# Reading side-chain swaps in a nanobody against protein pkiA

The target is protein pkiA from Dictyostelium discoideum.

Target sequence: MSESVGNIRIDPRDTIFAKIISGAIPSKKFYDDEYCIAIEDINPQAPVHLLVIPKLAVGGLSDVANVDLEKYKESMGHIMSKIHHIASLKGADSYRLVINEGVLGQQSVRWLHIHILGGRQMNWPPG

Starting nanobody, numbered sequentially along the chain: QVQLQESGGGLVQPGGSLRLSCAASGFTFSDYNMYWVRQAPGEGREWVSVIFADDGKTYYADSVKGRFTIARDNVKNTLYLLMDSLKSDDTAVYYCAADKGSFALIDNIQHWGQGTQVTVSS

Predicted complex (target, then binder):
């Protein structure tokens, strides 16, 4: 197995989102429940740019094997059921959800998070 | 033009108190989250406390909880830090800072003051 060379796994607990969840970096969480928080992105790419961040420590969609599958299902199911409510708290009735996965997906923080982009007409194709 | 000017630093014995002030001008003070950030000799900058613009909620680093109190006066455009029960570990330059984001990375904070030295020594 030669995969370990150049394939450094980033522990999600070493990320900025871990610090935001724990309170080590203070943040304005406009939504906060048992399963997730929501904050405004500090470098917005749309008039409404929100981040929905699970409290479950998982780096991304490709790391589900690193967590309890039933807790993952419960967390993600809950989060998806709350997306529209969360978006509406910041005035977005129409929006696009983006999950960036891995390098080609432009994931910059290895803690699973969902972007909500709204407040303008979204382009098609997406990328 | 944005200006943040700290004052109130000085030399104090362990267990003592100080009140820092930061006078702000050149921006709409009430729109900004206001931070205190400190830097000990030879160390990086670390956040100390924040008071958020929209709801006035305050947060503190664990190392200062229960000892420090942040407050703002949006009429006088002034930020305060009341520091009680000071320890030698609190010795640092204390900076006033302003940022509009839902959180702030120290390297990306929009506006900084010049800093005021606090020295806690017996």
């Amino acid at each position: 197995m030669s995969e370990s060379v150049g394939n450094i796994r980033i522990d999600p607990r070493d990320t900025i989102f871990a610090k935001i969840i724990s309170g080590a970096i203070p943040s304005k969480k406009f939504y906060d429940d048992e399963y997730c928080i929501a904050i405004e992105d500090i470098n917005p790419q749309a008039p409404v740019h929100l981040l929905v961040i699970p409290k479950l420590a998982v780096g991304g969609l490709s790391d589900v094997a690193n967590v309890d599958l039933e807790k993952y299902k419960e967390s993600m199911g809950h989060i998806m059921s709350k997306i529209h409510h969360i978006a509406s708290l910041k005035g977005a009735d129409s929006y696009r959800l983006v999950i960036n996965e891995g390098v080609l997906g432009q994931q910059s923080v290895r803690w699973l998070h969902i972007h909500i982009l709204g407040g303008r007409q979204m382009n098609w194709p997406p990328g | 033009q944005v200006q943040l000017q700290e004052s109130g630093g000085g030399l104090v014995q362990p267990g003592g108190s100080l009140r820092l002030s930061c006078a702000a001008s050149g921006f709409t003070f009430s729109d900004y989250n206001m931070y205190w950030v400190r830097q000990a000799p030879g160390e990086g900058r670390e956040w100390v406390s924040v008071i958020f613009a929209d709801d006035g909620k305050t947060y503190y680093a664990d190392s200062v909880k229960g000892r420090f109190t942040i407050a703002r006066d949006n009429v006088k455009n002034t930020l305060y830090l009341l520091m009680d029960s000071l320890k030698s570990d609190d010795t640092a330059v204390y900076y006033c800072a302003a940022d509009k984001g839902s959180f702030a990375l120290i390297d990306n904070i929009q506006h900084w003051g010049q800093g005021t030295q606090v020295t806690v020594s017996s």

Every structure and binding outcome here comes from computed models of the complex, and none is measured.

## The binder's CDR2 and CDR3 loops

Problem: The starting nanobody, our first working design, has no reliable docking position and so no contacts to go by. Would a variant with proline in place of Asp54 and tryptophan in place of Asp55, both in CDR2, be predicted to bind better?

Solution: Probably not; the two fare equally poorly. The pose remains uncertain, and neither swap is kept.

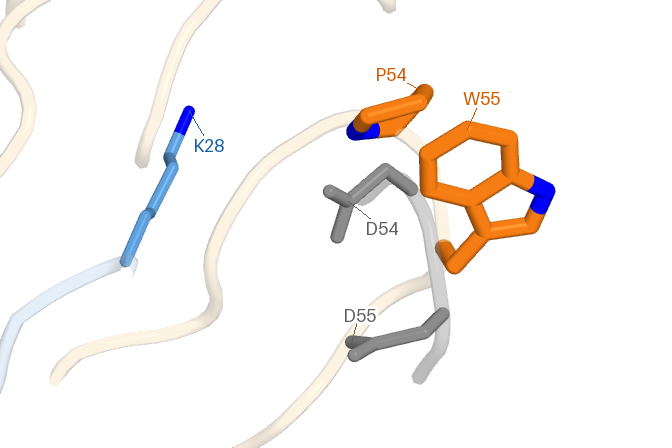
Proline and tryptophan in place of binder Asp54 and Asp55, with old side chains gray, new ones orange and target Lys28 blue. Each close-up shows one of several predicted models, with close polar atoms joined by dashes; a bond that most other predictions lack is treated as absent in the text.

Problem: Would you expect tyrosine in place of the binder's Asp54, on its own, to loosen the hold on the target?

Solution: No, the predicted hold stays just as poor. No trustworthy contacts emerge, and Asp54 remains.

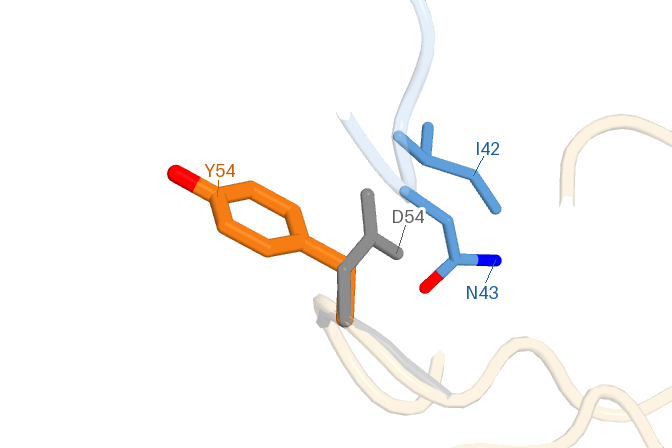
Tyrosine in place of Asp54, with the old binder laid onto the new pose and target Ile42 and Asn43 drawn.

Problem: In CDR3, Gly101 has neither a side chain nor an established partner. Does phenylalanine in its place strengthen predicted binding?

Solution: No, it stays about the same. The added ring leaves the binder without a settled position and is dropped.

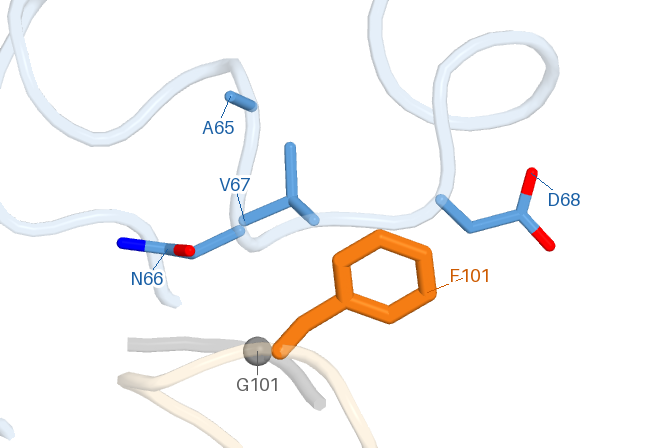
Phenylalanine in place of Gly101, with the old binder overlaid on the new pose beside target Ala65, Asn66, Val67 and Asp68.

Problem: Is glutamate in place of the binder's Phe52, trading a CDR2 ring for a negative charge, favourable or unfavourable?

Solution: Neither; it looks neutral in the prediction. Placement is still unreliable, so the working design stands.

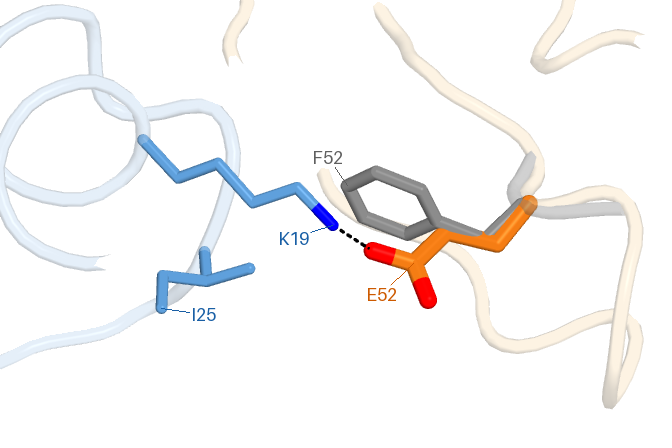
Glutamate in place of Phe52, with the old binder superposed on the new pose and target Lys19 and Ile25 shown.

Problem: Is modelled binding enhanced by tryptophan in place of the binder's Gly101?

Solution: No, it is essentially unaltered. Neither aromatic side chain tried here yields a convincing pose, and glycine stays.

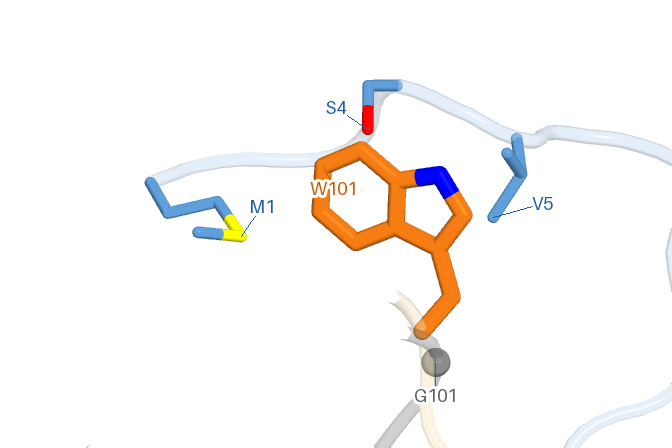
Tryptophan in place of Gly101, with the old binder laid onto the new pose alongside target Met1, Ser4 and Val5.

Problem: A variant combines tryptophan in place of Phe52 with serine in place of Lys57, two CDR2 residues without assignable contacts. Is the pair harmful or helpful?

Solution: Helpful, apparently, with a large predicted gain, and this becomes the working design. Trp52 lies against Pro26, Ser27 and Lys28 in a target loop, while Ser57 only grazes Lys28. The broad indole ring may give that loop a surface to rest on, and removing Lys57 may ease repulsion from the target's lysine. Because the swaps come together, neither can take the credit alone.

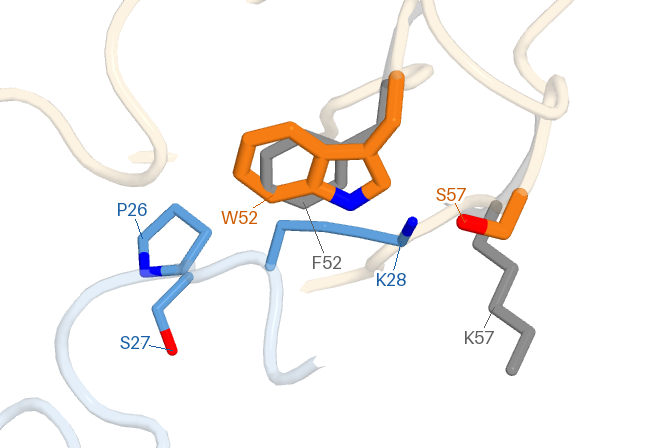
Tryptophan in place of Phe52 and serine in place of Lys57, with target Pro26, Ser27 and Lys28.

## CDR3 and the target's helix and strand

Problem: The binder's Phe103 nestles among target Ile16, Ile20, Ile25, Ser27, Ile39 and Ile42, while its Asp99 makes no consistent target contact. Would a variant with alanine in place of Asp99 and tyrosine in place of Phe103 beat the working design?

Solution: Probably not; it is predicted to fall far short and is set aside. Tyr103 keeps the old partners except Ile25, and Ala99 also lacks a lasting contact. Binder Trp47 now meets target Ile25, and binder Ala104 touches target Pro26 and forms a backbone hydrogen bond with it. These contacts do not explain the loss.

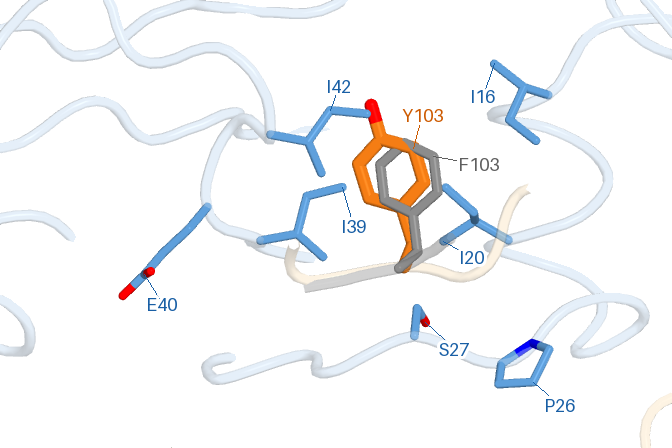
Tyrosine in place of Phe103 in the paired variant, with target Ile16, Ile20, Pro26, Ser27, Ile39, Glu40 and Ile42.

Problem: Would you expect tyrosine in place of Phe103 alone, in that same isoleucine-rich patch, to loosen the binder's hold?

Solution: No, the predicted hold tightens slightly, and the swap joins the working design. Tyr103 contacts target Ile20, Ser27, Ile39 and Ile42, giving up Ile16 and Ile25. Its ring still suits a greasy surface, though the contacts offer no clear reason for the gain.

The previous variant differs from this one only by Ala99, which points to that swap as the source of the damage. Asp99 may help hold CDR3 in shape.

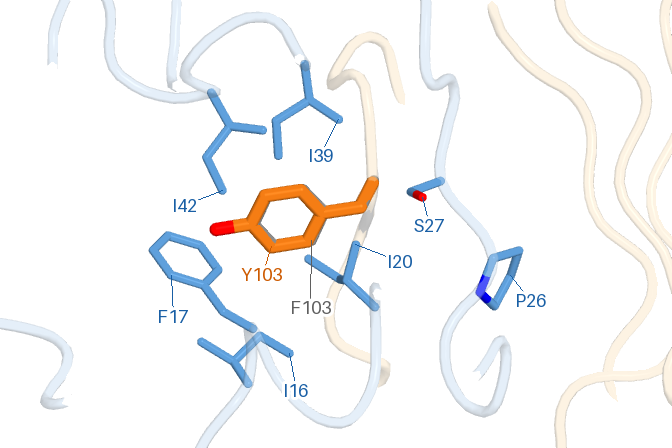
Tyrosine alone in place of Phe103, among target Ile16, Phe17, Ile20, Pro26, Ser27, Ile39 and Ile42.

Problem: Gln110 in CDR3 has no regular partner on the target. Does glutamate in its place strengthen binding?

Solution: Yes, predicted binding strengthens slightly, and Glu110 is carried forward. It makes no persistent target contact either, so any benefit is presumably indirect, perhaps through overall charge or loop shape.

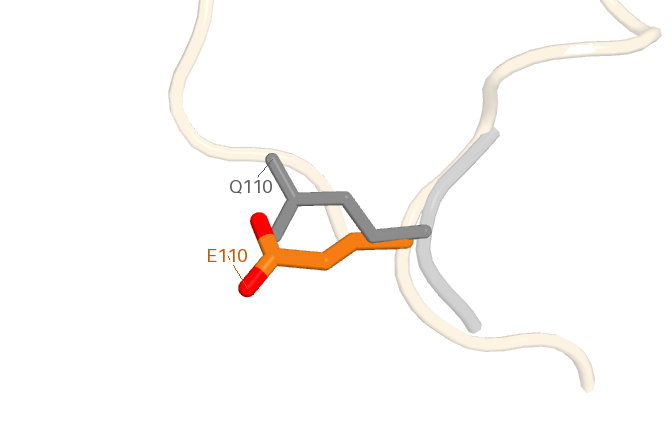
Glutamate in place of Gln110, with no target residue near enough to draw.

Problem: The binder's Ser102 forms a backbone-to-backbone hydrogen bond with target Lys28. It also rests against target Glu40 and hydrogen-bonds to that residue's backbone. Is tryptophan in place of Ser102 favourable or unfavourable?

Solution: Unfavourable, by a wide predicted margin, so serine stays. Trp102 keeps the Lys28 bond and presses against Lys28 and Glu40, but loses the bond to Glu40. Elsewhere, binder Tyr59 gains a hydrogen bond to the target's Ala24 backbone and contact with Ile25, and binder Ala104 gains a backbone bond with target Pro26. The bulky ring probably fits poorly where a small polar residue sits close to the strand, and the added contacts do not compensate.

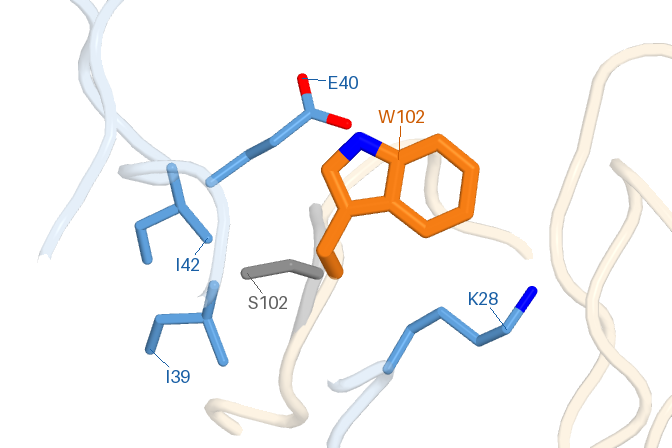
Tryptophan in place of Ser102, with target Lys28, Ile39, Glu40 and Ile42.

## CDR2 and the target loop around Lys28

Problem: The binder's Trp52 covers target Pro26, Ser27 and Lys28. Is binding enhanced by tyrosine in place of Trp52?

Solution: No, predicted binding is diminished, and tryptophan is retained. Tyr52 still touches Ser27 and Lys28 and adds a hydrogen bond to the Ser27 backbone, but no longer reaches Pro26. The larger ring's coverage, including the proline, seems worth more than that bond.

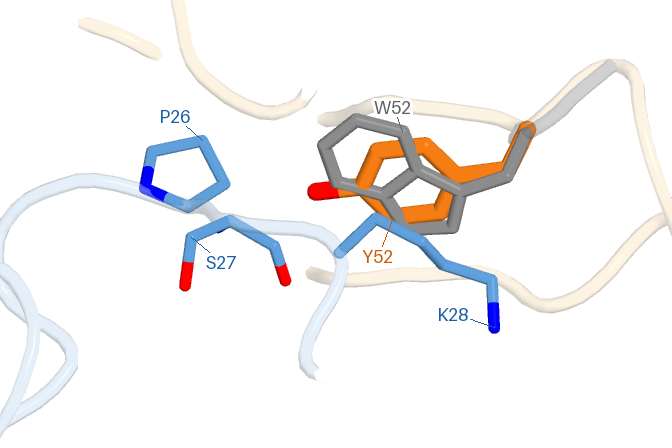
Tyrosine in place of Trp52, beside target Pro26, Ser27 and Lys28.

Problem: The binder's Asp55 forms a salt bridge with target Lys28. Is valine in place of Asp55 harmful or helpful?

Solution: Harmful, apparently; computed binding is far weaker and the swap is rejected. Val55 finds no stable contact, although neighbouring Asp54 now leans on Lys28. A nonpolar side chain cannot pair with the lysine's charge, which likely accounts for part of the loss.

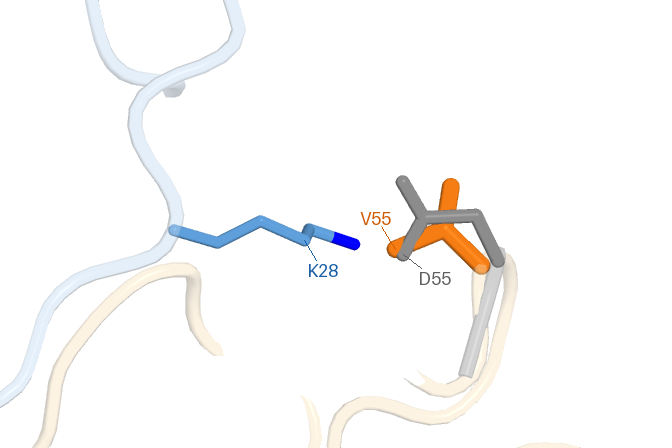
Valine in place of Asp55, with target Lys28.

Problem: Glutamate carries the same charge that Asp55 presents to target Lys28. Assuming a variant with glutamate in place of Asp55 were built, would it outbind the working design?

Solution: Probably not; it is predicted to fall short, though by less than valine, and Asp55 stays. Glu55 preserves the salt bridge, so charge is evidently not the whole story. Its extra methylene may add flexibility or suit the loop's geometry less well.

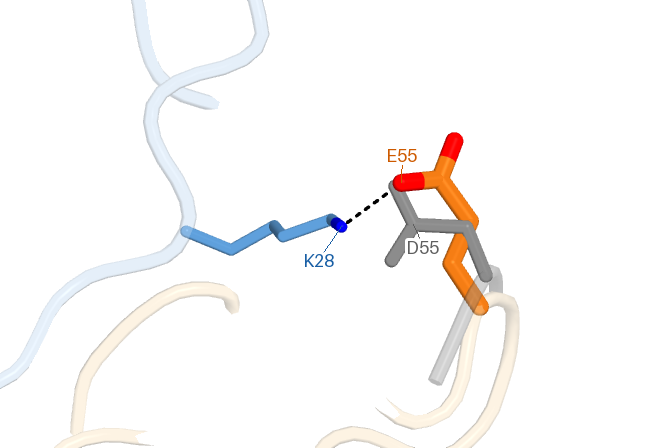
Glutamate in place of Asp55, with target Lys28.

## CDR3 beside the target's Glu40

Problem: The binder's Ser102 hydrogen-bonds to the backbones of target Lys28 and Glu40. Would you expect aspartate in place of Ser102 to loosen the hold?

Solution: Yes, the modelled hold loosens greatly, and serine is kept. Asp102 maintains both bonds and touches Lys28, but brings a negative charge close to that of Glu40. Binder Tyr35 gains contact with target Pro26, and binder Tyr59 again bonds to the Ala24 backbone and meets Ile25. Repulsion plausibly outweighs these additions. Taken with the tryptophan variant, this suggests that the site needs a residue both small and uncharged.

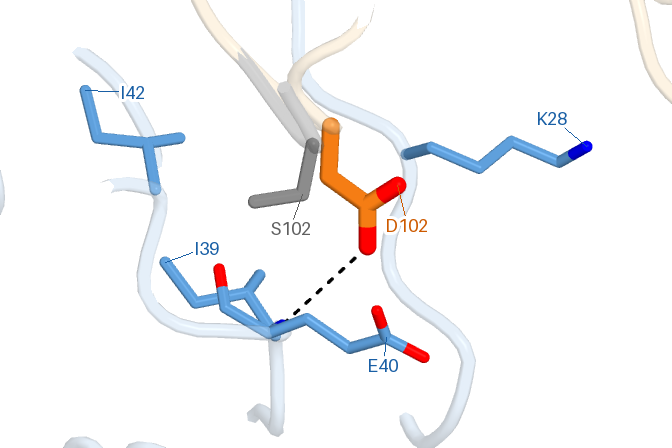
Aspartate in place of Ser102, with target Lys28, Ile39, Glu40 and Ile42.

## The whole interface

The best design of the series carries tryptophan in place of Phe52, serine in place of Lys57, tyrosine in place of Phe103 and glutamate in place of Gln110. It is predicted to bind far better than the start, although its modelled interface is only moderately certain.

Final sequence: QVQLQESGGGLVQPGGSLRLSCAASGFTFSDYNMYWVRQAPGEGREWVSVIWADDGSTYYADSVKGRFTIARDNVKNTLYLLMDSLKSDDTAVYYCAADKGSYALIDNIEHWGQGTQVTVSS

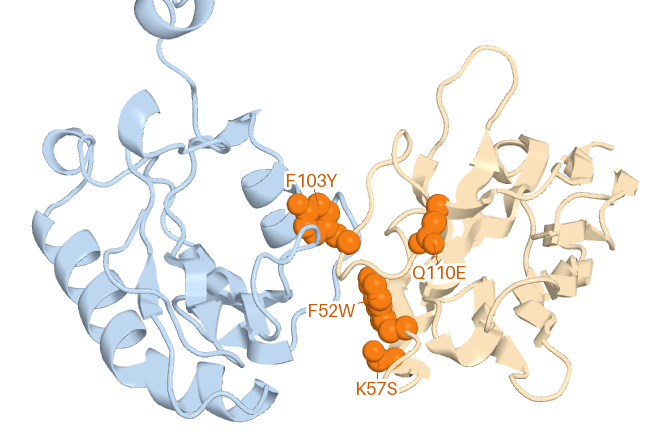
The whole final complex, with the target pale blue, the binder pale orange and side chains that differ from the start as orange spheres.

Along the target loop from Gly23 to Lys28, the predictions favour broad nonpolar surfaces with acidic residues alongside. Binder position 52 does best with tryptophan, tested together with serine at 57. The binder's Trp47, Val50 and Tyr59 also gather around target Pro26, with Trp47 reaching Ile25 and Tyr59 hydrogen-bonding to the Gly23 backbone. Binder Asp54 and Asp55 both form salt bridges with target Lys28, and aspartate at 55 is preferred over glutamate and especially valine.

At the target's isoleucine patch, the models favour an aromatic ring at binder position 103, with tyrosine slightly ahead of phenylalanine, while binder Leu105 covers target Ile16. Position 102 is best served by a small, neutral hydrogen-bonding residue, here serine. Among binder residues without lasting target contacts, Asp99 appears worth preserving and glutamate at 110 offers a slight edge.

The predictions argue against bulk or negative charge beside target Glu40, a smaller ring over Pro26, and loss of Asp55's pairing with Lys28. They also caution against judging a swap by its new contacts alone, since several variants gain contacts and still fare far worse.